Mutations in a nanobody designed against a bacterial VOC family protein

Target sequence: MSGKIAWTDLTVADAQSIRDFYSNVVGWEPEAVRMGEYDDFNMVAPGSNEPSAGICHARGSNADLPPVWMIYITVDDLQKSLEECQRLGGKVLKPPRENSQYAVIEDPAGAICTLYQQ

Starting nanobody sequence: QVQLVEYGGGSVQAGGYLRLSCVASGSISSFDFMGWYRQAPGKERELVASIFSDGDTYYADSVKGRFTISRDNAKNTVYLQMNSLKPEDTAVYYCAAIRGPFPKRPYWGQGTQVTVSS

The two are predicted to dock like this:
């Protein structure tokens, strides 16, 4: 379904340190996801069964992502949305990888988000 | 949704070889992470090997040099080649996949038994 904010996460160099920061500031409880020799985290609000946000390491293909809260907005047709983004003065910061269904954009005001085709 | 089915488990003598396969009901090219986990009786499930969408791999120290993970996107299959098997490798092996990027909660297969006798 197009136009929904489906997810939010933060990609940082030290996800464990920032996990602890938000656990103390907002009370989120981490759910570790083993990615290899490091963990990324789903952050769950107390009393909830569903994650509120992700806190992830900036490694591999994500090493150059800015450390800002990223929202993921659903679109029906990613290619068409990226064409409209560029036509209207936006930028494609990270195009979709081979076979991936998401891209990182910057709007004309400089705000960054991710578009995701389900 | 995504269904994962493991094949290739069985019984083998120490020093033997097995190849596990995990067949997905959807395109595996959409997964940011695929991995093999194992669970021995009375133990917690542990990550054995993983492969990321960019081709990076991880291996647990206990299997480095003996196990190899690979993927074949055309066949929607991830493989675990297990060489020089030891009785300590006896476990139920589970395939897992994370459809990226969010939330990082794996889809799991039902598991396949691997038994290594001395």
């Amino acid at each position: 379904m197009s136009g929904k904010i489906a997810w939010t996460d933060l990609t940082v160099a030290d996800a464990q340190s920032i996990r602890d920061f938000y656990s103390n500031v907002v009370g989120w409880e981490p759910e570790a996801v083993r990615m290899g020799e490091y963990d990324d985290f789903n952050m769950v609000a107390p009393g909830s069964n569903e994650p509120s946000a992700g806190i992830c390491h900036a490694r591999g293909s994500n090493a150059d992502l800015p450390p800002v809260w990223m929202i993921y907005i659903t679109v029906d047709d990613l290619q068409k949305s990226l064409e409209e983004c560029q036509r209207l003065g936006g930028k494609v910061l990270k195009p979709p990888r081979e076979n991936s269904q998401y891209a990182v954009i910057e709007d004309p005001a400089g705000a960054i988000c991710t578009l995701y085709q389900q | 949704q995504v269904q994962l089915v493991e094949y290739g488990g069985g019984s083998v003598q120490a020093g033997g070889y097995l190849r596990l396969s995990c067949v997905a009901s959807g395109s595996i090219s959409s997964f940011d992470f695929m991995g093999w986990y194992r669970q021995a009786p009375g133990k917690e499930r542990e990550l054995v090997a993983s492969i990321f969408s960019d081709g990076d791999t991880y291996y647990a120290d206990s299997v480095k040099g003996r196990f190899t993970i690979s993927r074949d996107n055309a066949k929607n299959t991830v493989y675990l080649q297990m060489n020089s098997l030891k009785p300590e490798d006896t476990a139920v092996y589970y395939c897992a996949a994370i459809r990226g990027p969010f939330p990082k909660r794996p889809y799991w297969g039902q598991g396949t038994q691997v038994t290594v006798s001395s």

The site combines target strand residues, including W7, N42 and Y72, with loops such as the one carrying M35, G36 and E37. The binder initially meets that loop with CDR1, CDR2 and framework residues, while CDR3 lies across the strands. Numbering is sequential along each chain, with no antibody scheme, and residues are the binder's unless assigned to the target. All structures and binding outcomes come from computation rather than measurement. Each mutant is built on and compared with the best design so far, the incumbent.

The K104E variant is predicted to gain affinity and becomes the incumbent. K104 touches target V33 and C56 and forms a salt bridge with target D40. In a shifted pose, E104 instead hydrogen-bonds to target W7 and fits against target D9, F41, N42, G54 and C56, keeping the backbone hydrogen bond to N42. This closer fit apparently outweighs both the lost salt bridges at positions 104 and 105 and the like charge of target D9.

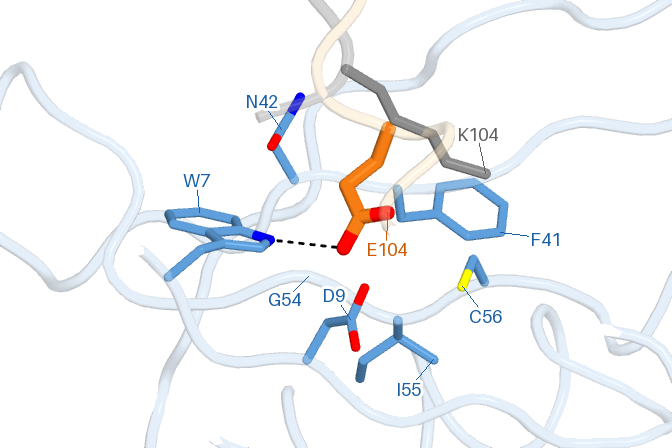
K104E among target W7, D9, N42 and C56, with the old side chain gray, the new one orange and target residues blue. Dashes in these pictures mark polar contacts in a single prediction; some don't hold up in repeat predictions, and the text doesn't count them.

Binding is modelled for Y58V+P101T, which hurts it severely. Y58 rests against target G36 and E37, and P101 against target Y72 and Y102. With both rings replaced, no reliable pose emerges, and the loss cannot be assigned to either mutation.

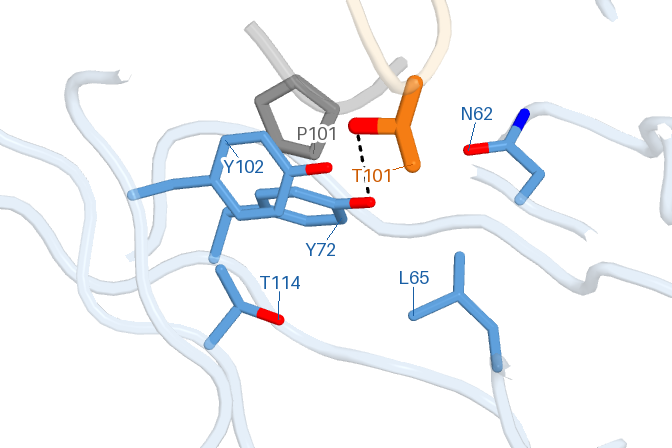
P101T with target N62, Y72 and Y102.

For D32E+P101G, the predicted verdict is strongly unfavorable. E32 exchanges a hydrogen bond to target S61 for a salt bridge with target R97, while G101 only grazes the tyrosines that proline covers. The pose moves and E104 loses its bond to target W7. Glycine may leave CDR3 too flexible, although its effect is not isolated.

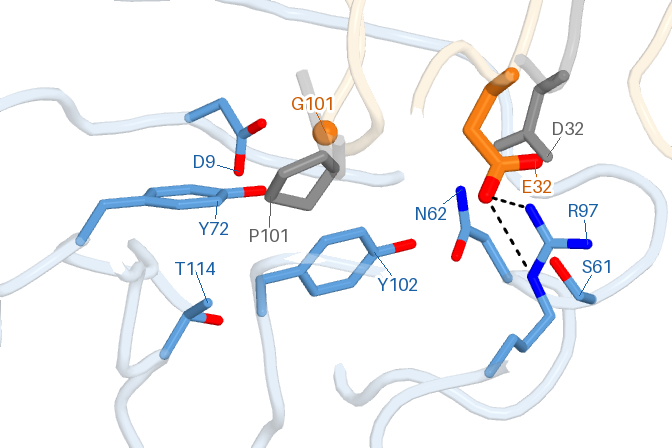
P101G and D32E with target S61, Y72, R97 and Y102.

Engineered into the incumbent, G100Q+F102G loosens predicted binding. Q100 gains contact and a backbone hydrogen bond with target Y102, but G102 gives up the phenyl ring lying against target W7, Y72 and Y116. The pose shifts, bringing P101 and P103 against target W7, evidently without making up the difference.

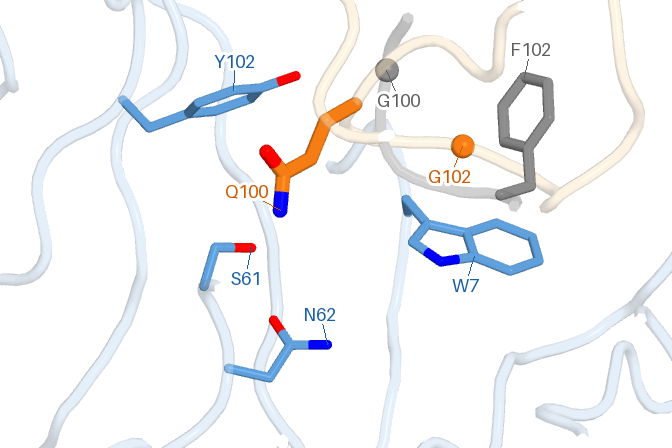
F102G and G100Q with target W7, N62 and Y102, the old binder superposed on the new pose.

With F102I included, the binder is expected to underperform the incumbent. I102 leaves the target's aromatic cluster for target M35 and a backbone hydrogen bond with target N62, and E104 loses its bond to target W7. The cost may lie in this rearrangement more than in isoleucine itself.

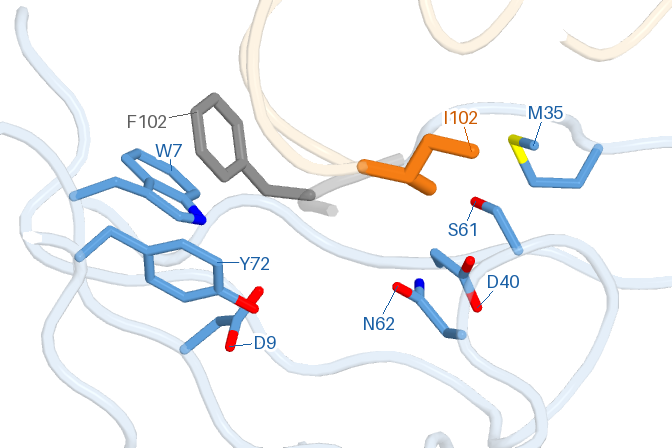
F102I with target W7, M35, N62 and Y72.

The Y58N+E104S variant keeps its predicted affinity, and the incumbent stays. N58 retains target G36 but not E37. S104 hydrogen-bonds to target W7 and D9 and keeps the backbone bond to target N42. Serine suits this polar pocket without bringing a like charge, though a gain at one position could mask a loss at the other.

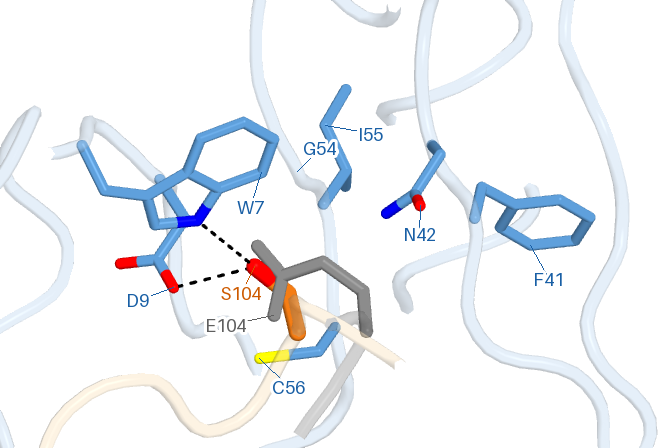
E104S with target W7, D9, N42 and C56.

Modelling indicates that D32Y+E104Y hurts binding. Y32 trades target S61 for target M35 and a hydrogen bond to target N62. Y104 leaves the glutamate's pocket to lie against target W7 and P51 and hydrogen-bond to target E50. The ring may be too bulky for that pocket, but either tyrosine could drive the change in pose.

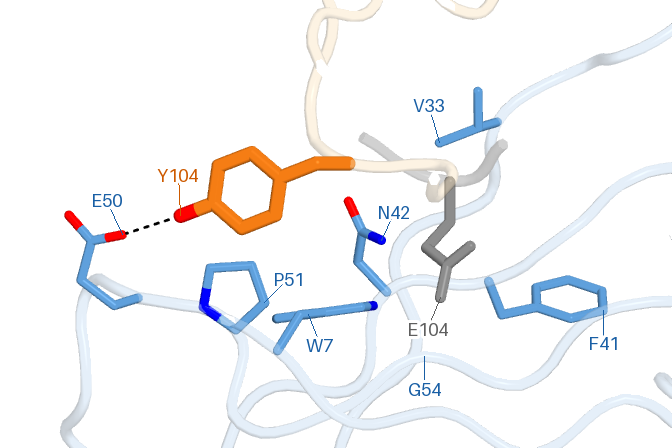
E104Y with target W7, N42, E50 and P51.

Looking at R105K, the computed verdict is unfavorable. Both side chains touch target W7, and the only contact lost is between E104 and target F41. Arginine's flat guanidinium group may sit better against an indole, but the contacts explain little.

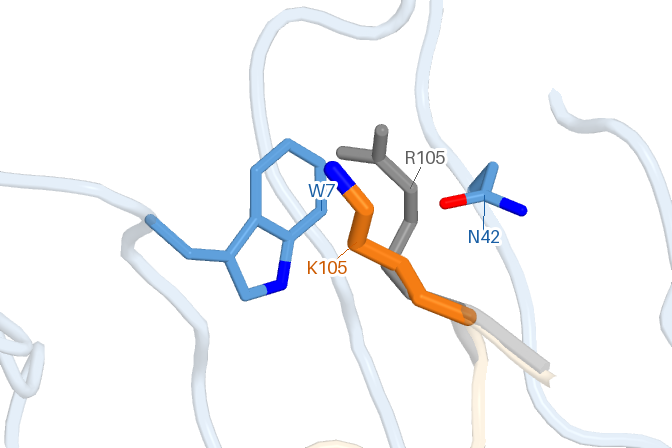
R105K with target W7 and N42.

Introducing R99L+E104K weakens predicted binding. L99 drops arginine's hydrogen bond to target Q101 and finds no stable partner. K104 restores the salt bridge with target D40 but gives up target W7 and much of the pocket as the pose shifts, consistent with the earlier preference for glutamate.

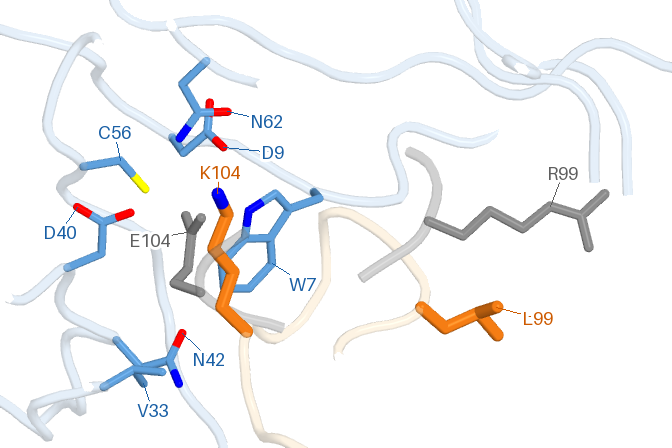
E104K and R99L with target W7, D9, D40 and N42.

Carrying D32S, the binder is expected to fall behind the incumbent. D32 hydrogen-bonds to target S61, which the shorter serine scarcely reaches, and S30 also loses target N99. The carboxylate probably helps hold CDR1 against these target loops.

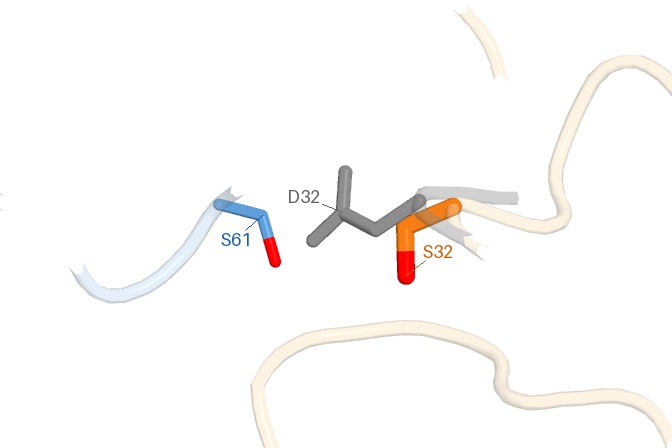
D32S with target S61.

The Y58T variant is predicted to lose much of its affinity. Removing the ring that covers target G36 and E37 leaves no dependable pose. Since asparagine is tolerated alongside E104S, ring loss may not be the whole cause; threonine and valine share a β-branch that may fit poorly here.

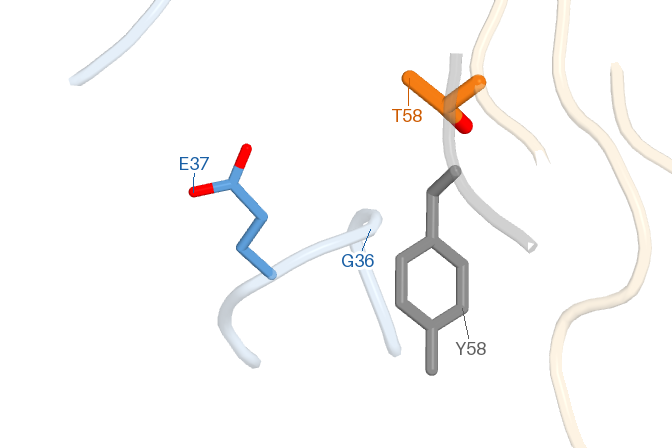
Y58T with target G36 and E37.

Binding is computed for I98F+R99Y, which helps it, and both mutations enter the incumbent. F98 keeps isoleucine's contact with target M35. Where R99 hydrogen-bonds to target Q101, Y99 bonds to that residue's backbone and also lies against target Y102 and Y116, while S27 gains a backbone bond to target Q101. The added aromatic contact is a plausible cause, but neither mutation is tested alone.

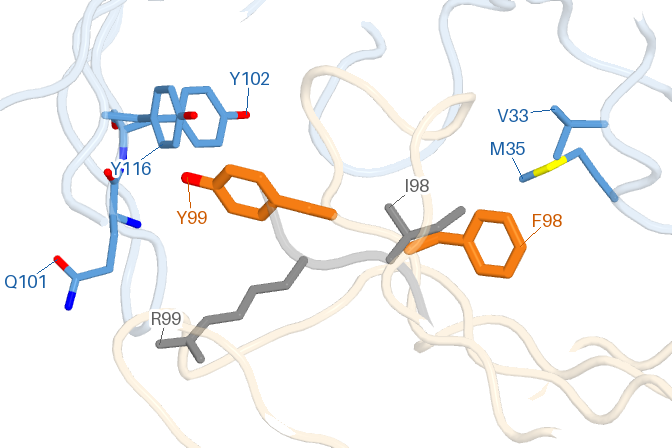
R99Y and I98F with target M35, Q101, Y102 and Y116.

For D32Y+E104H, the modelled verdict is strongly unfavorable. Y32 abandons the hydrogen bonds to target S61 for contact with target M35 and N62. In the altered pose H104 touches only target W7, without the glutamate's hydrogen bonds. Rings at both positions again displace polar anchors, and their separate costs remain unknown.

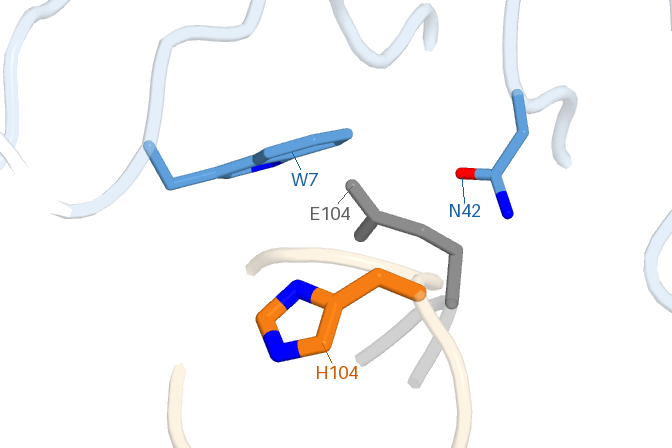
E104H with target W7 and N42, the old binder superposed on the new pose.

Engineered into the incumbent, G100I sharply loosens predicted binding. I100 touches target S61 and Y102 but lacks glycine's backbone hydrogen bond to target N62. S27 and S50 also lose their bonds to target Q101 and M35, respectively. The loop probably needs glycine's small size or backbone freedom here.

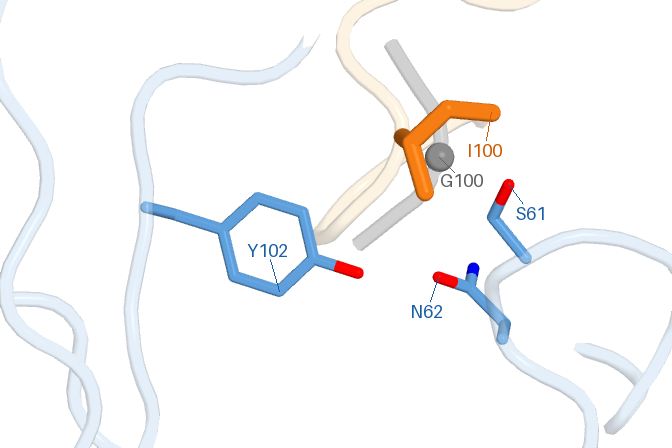
G100I with target S61, N62 and Y102.

With F102L, the binder is expected to track the incumbent closely, and the mutation is not retained. L102 keeps target W7 and Y72 but not Y116, and D32 gains a salt bridge with target R97. An aliphatic side chain thus seems sufficient against these rings.

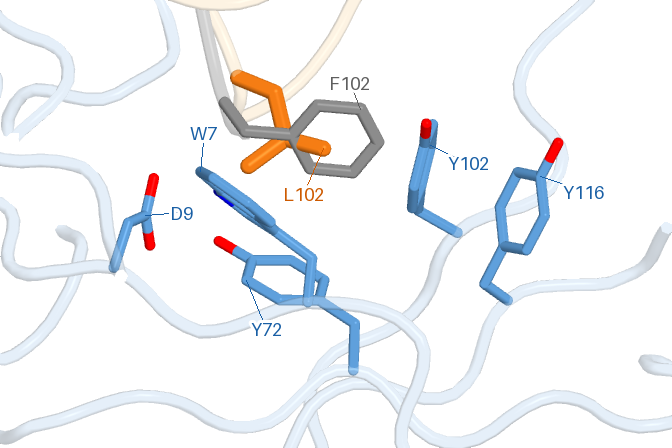
F102L with target W7, Y72 and Y116.

The S29G+Y58R variant suffers a large predicted loss of affinity. G29 forfeits serine's contact and hydrogen bond with target N99. R58 loses target G36 and hardly meets target E37 despite their opposite charges. The pose shifts, and either lost contact could be responsible.

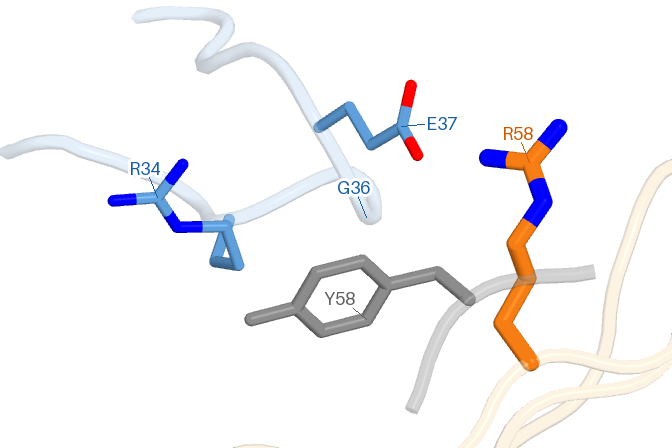
Y58R with target R34, G36 and E37.

In the model, D32E+F98Y neither helps nor hurts binding, so the incumbent stands. E32 preserves the hydrogen bonds to target S61, whereas Y98 leaves target M35 and only brushes target N62. Tolerance of glutamate here points to P101G as the likelier culprit in D32E+P101G, although the backgrounds differ.

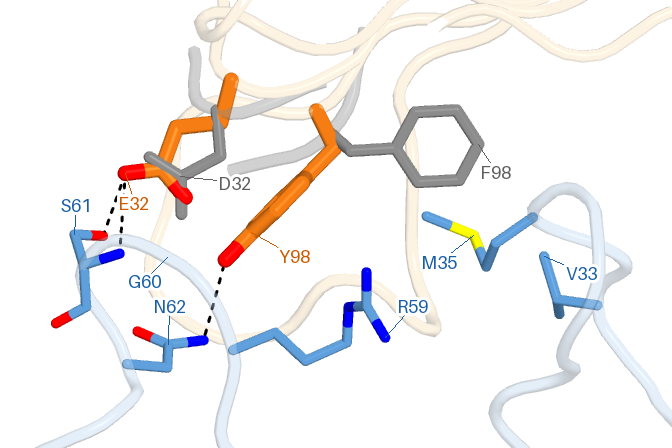
D32E and F98Y with target M35, S61 and N62.

Looking at F102I in the background containing F98 and Y99, the predicted verdict is favorable, and it joins the incumbent. I102 now stays against target W7 and Y72, giving up target Y116. D32 gains a salt bridge with target R97, and Y99 meets target R97 and S100. The new aromatic residues may steady a pose that this mutation previously disturbed. Leucine makes similar contacts, so isoleucine's advantage is not fully explained.

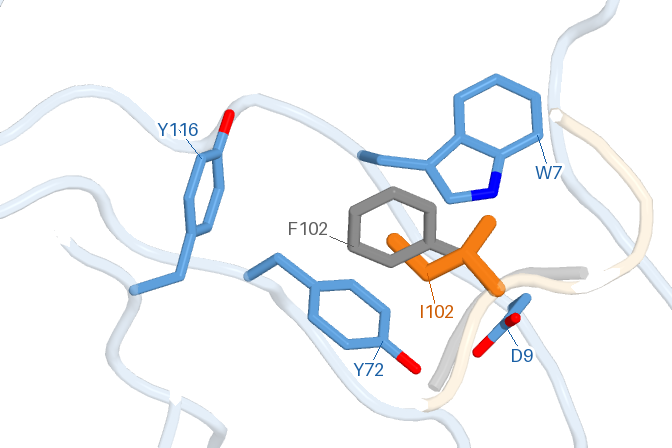
F102I with target W7, D9, Y72 and Y116.

Introducing I102W loosens predicted binding. Tryptophan keeps target W7 and Y72 and regains target Y116, so no missing contact accounts for the result. Its bulk may fit less comfortably among the target's rings.

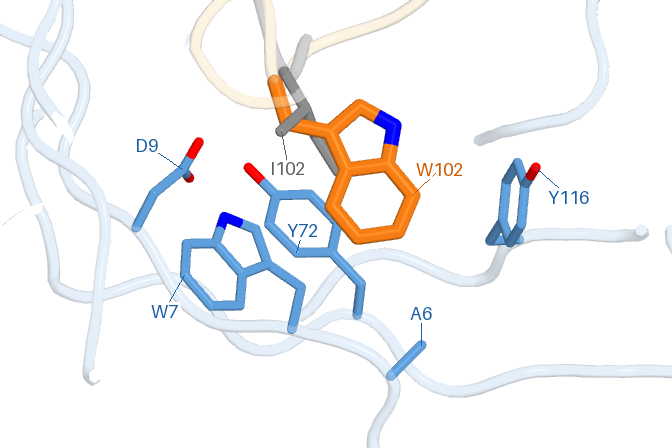
I102W with target W7, Y72 and Y116.

The best design overall is I98F+R99Y+F102I+K104E, which has a confidently modelled interface and is predicted to bind far better than the start.

Final nanobody sequence: QVQLVEYGGGSVQAGGYLRLSCVASGSISSFDFMGWYRQAPGKERELVASIFSDGDTYYADSVKGRFTISRDNAKNTVYLQMNSLKPEDTAVYYCAAFYGPIPERPYWGQGTQVTVSS

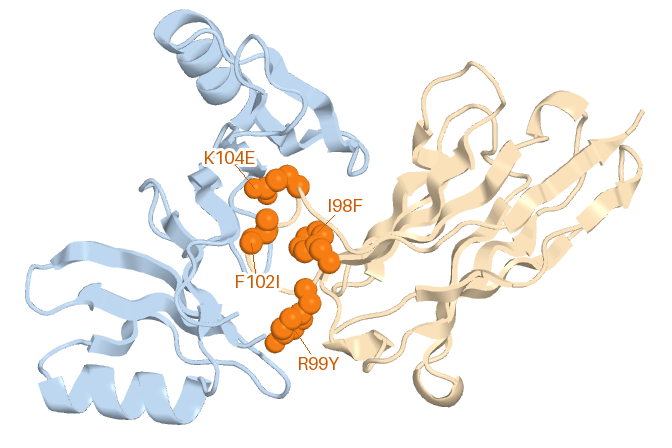
The final complex, with the target pale blue, the binder pale orange and side chains differing from the start as orange spheres.

The predictions favor a CDR3 that combines hydrophobic contact with a polar anchor. Position 104 prefers glutamate to lysine, hydrogen-bonding to target W7 and, through its backbone, to target N42; serine may also serve. P101 lies against target Y72 and Y102, and position 102 suits a medium-sized hydrophobic residue against target W7 and Y72, with isoleucine best only in the presence of F98 and Y99. That pair contacts target M35 and the target loop around S100. Glycine is favored at 100 and arginine at 105. Outside CDR3, the models favor an acidic residue at 32 to bond with target S61 and tyrosine at 58 over target G36 and E37, while F33, L47 and F52 surround target M35.

The predictions argue against threonine at 58, serine at 32, isoleucine at 100, tryptophan at 102 and lysine at 105. Valine or arginine at 58, replacement of P101, glycine at 102 and rings at 32 and 104 also fare poorly, though only in combinations. Extra contacts or a new salt bridge do not by themselves improve predicted binding, and a mutation disfavored in one background can be favored once its neighbors change.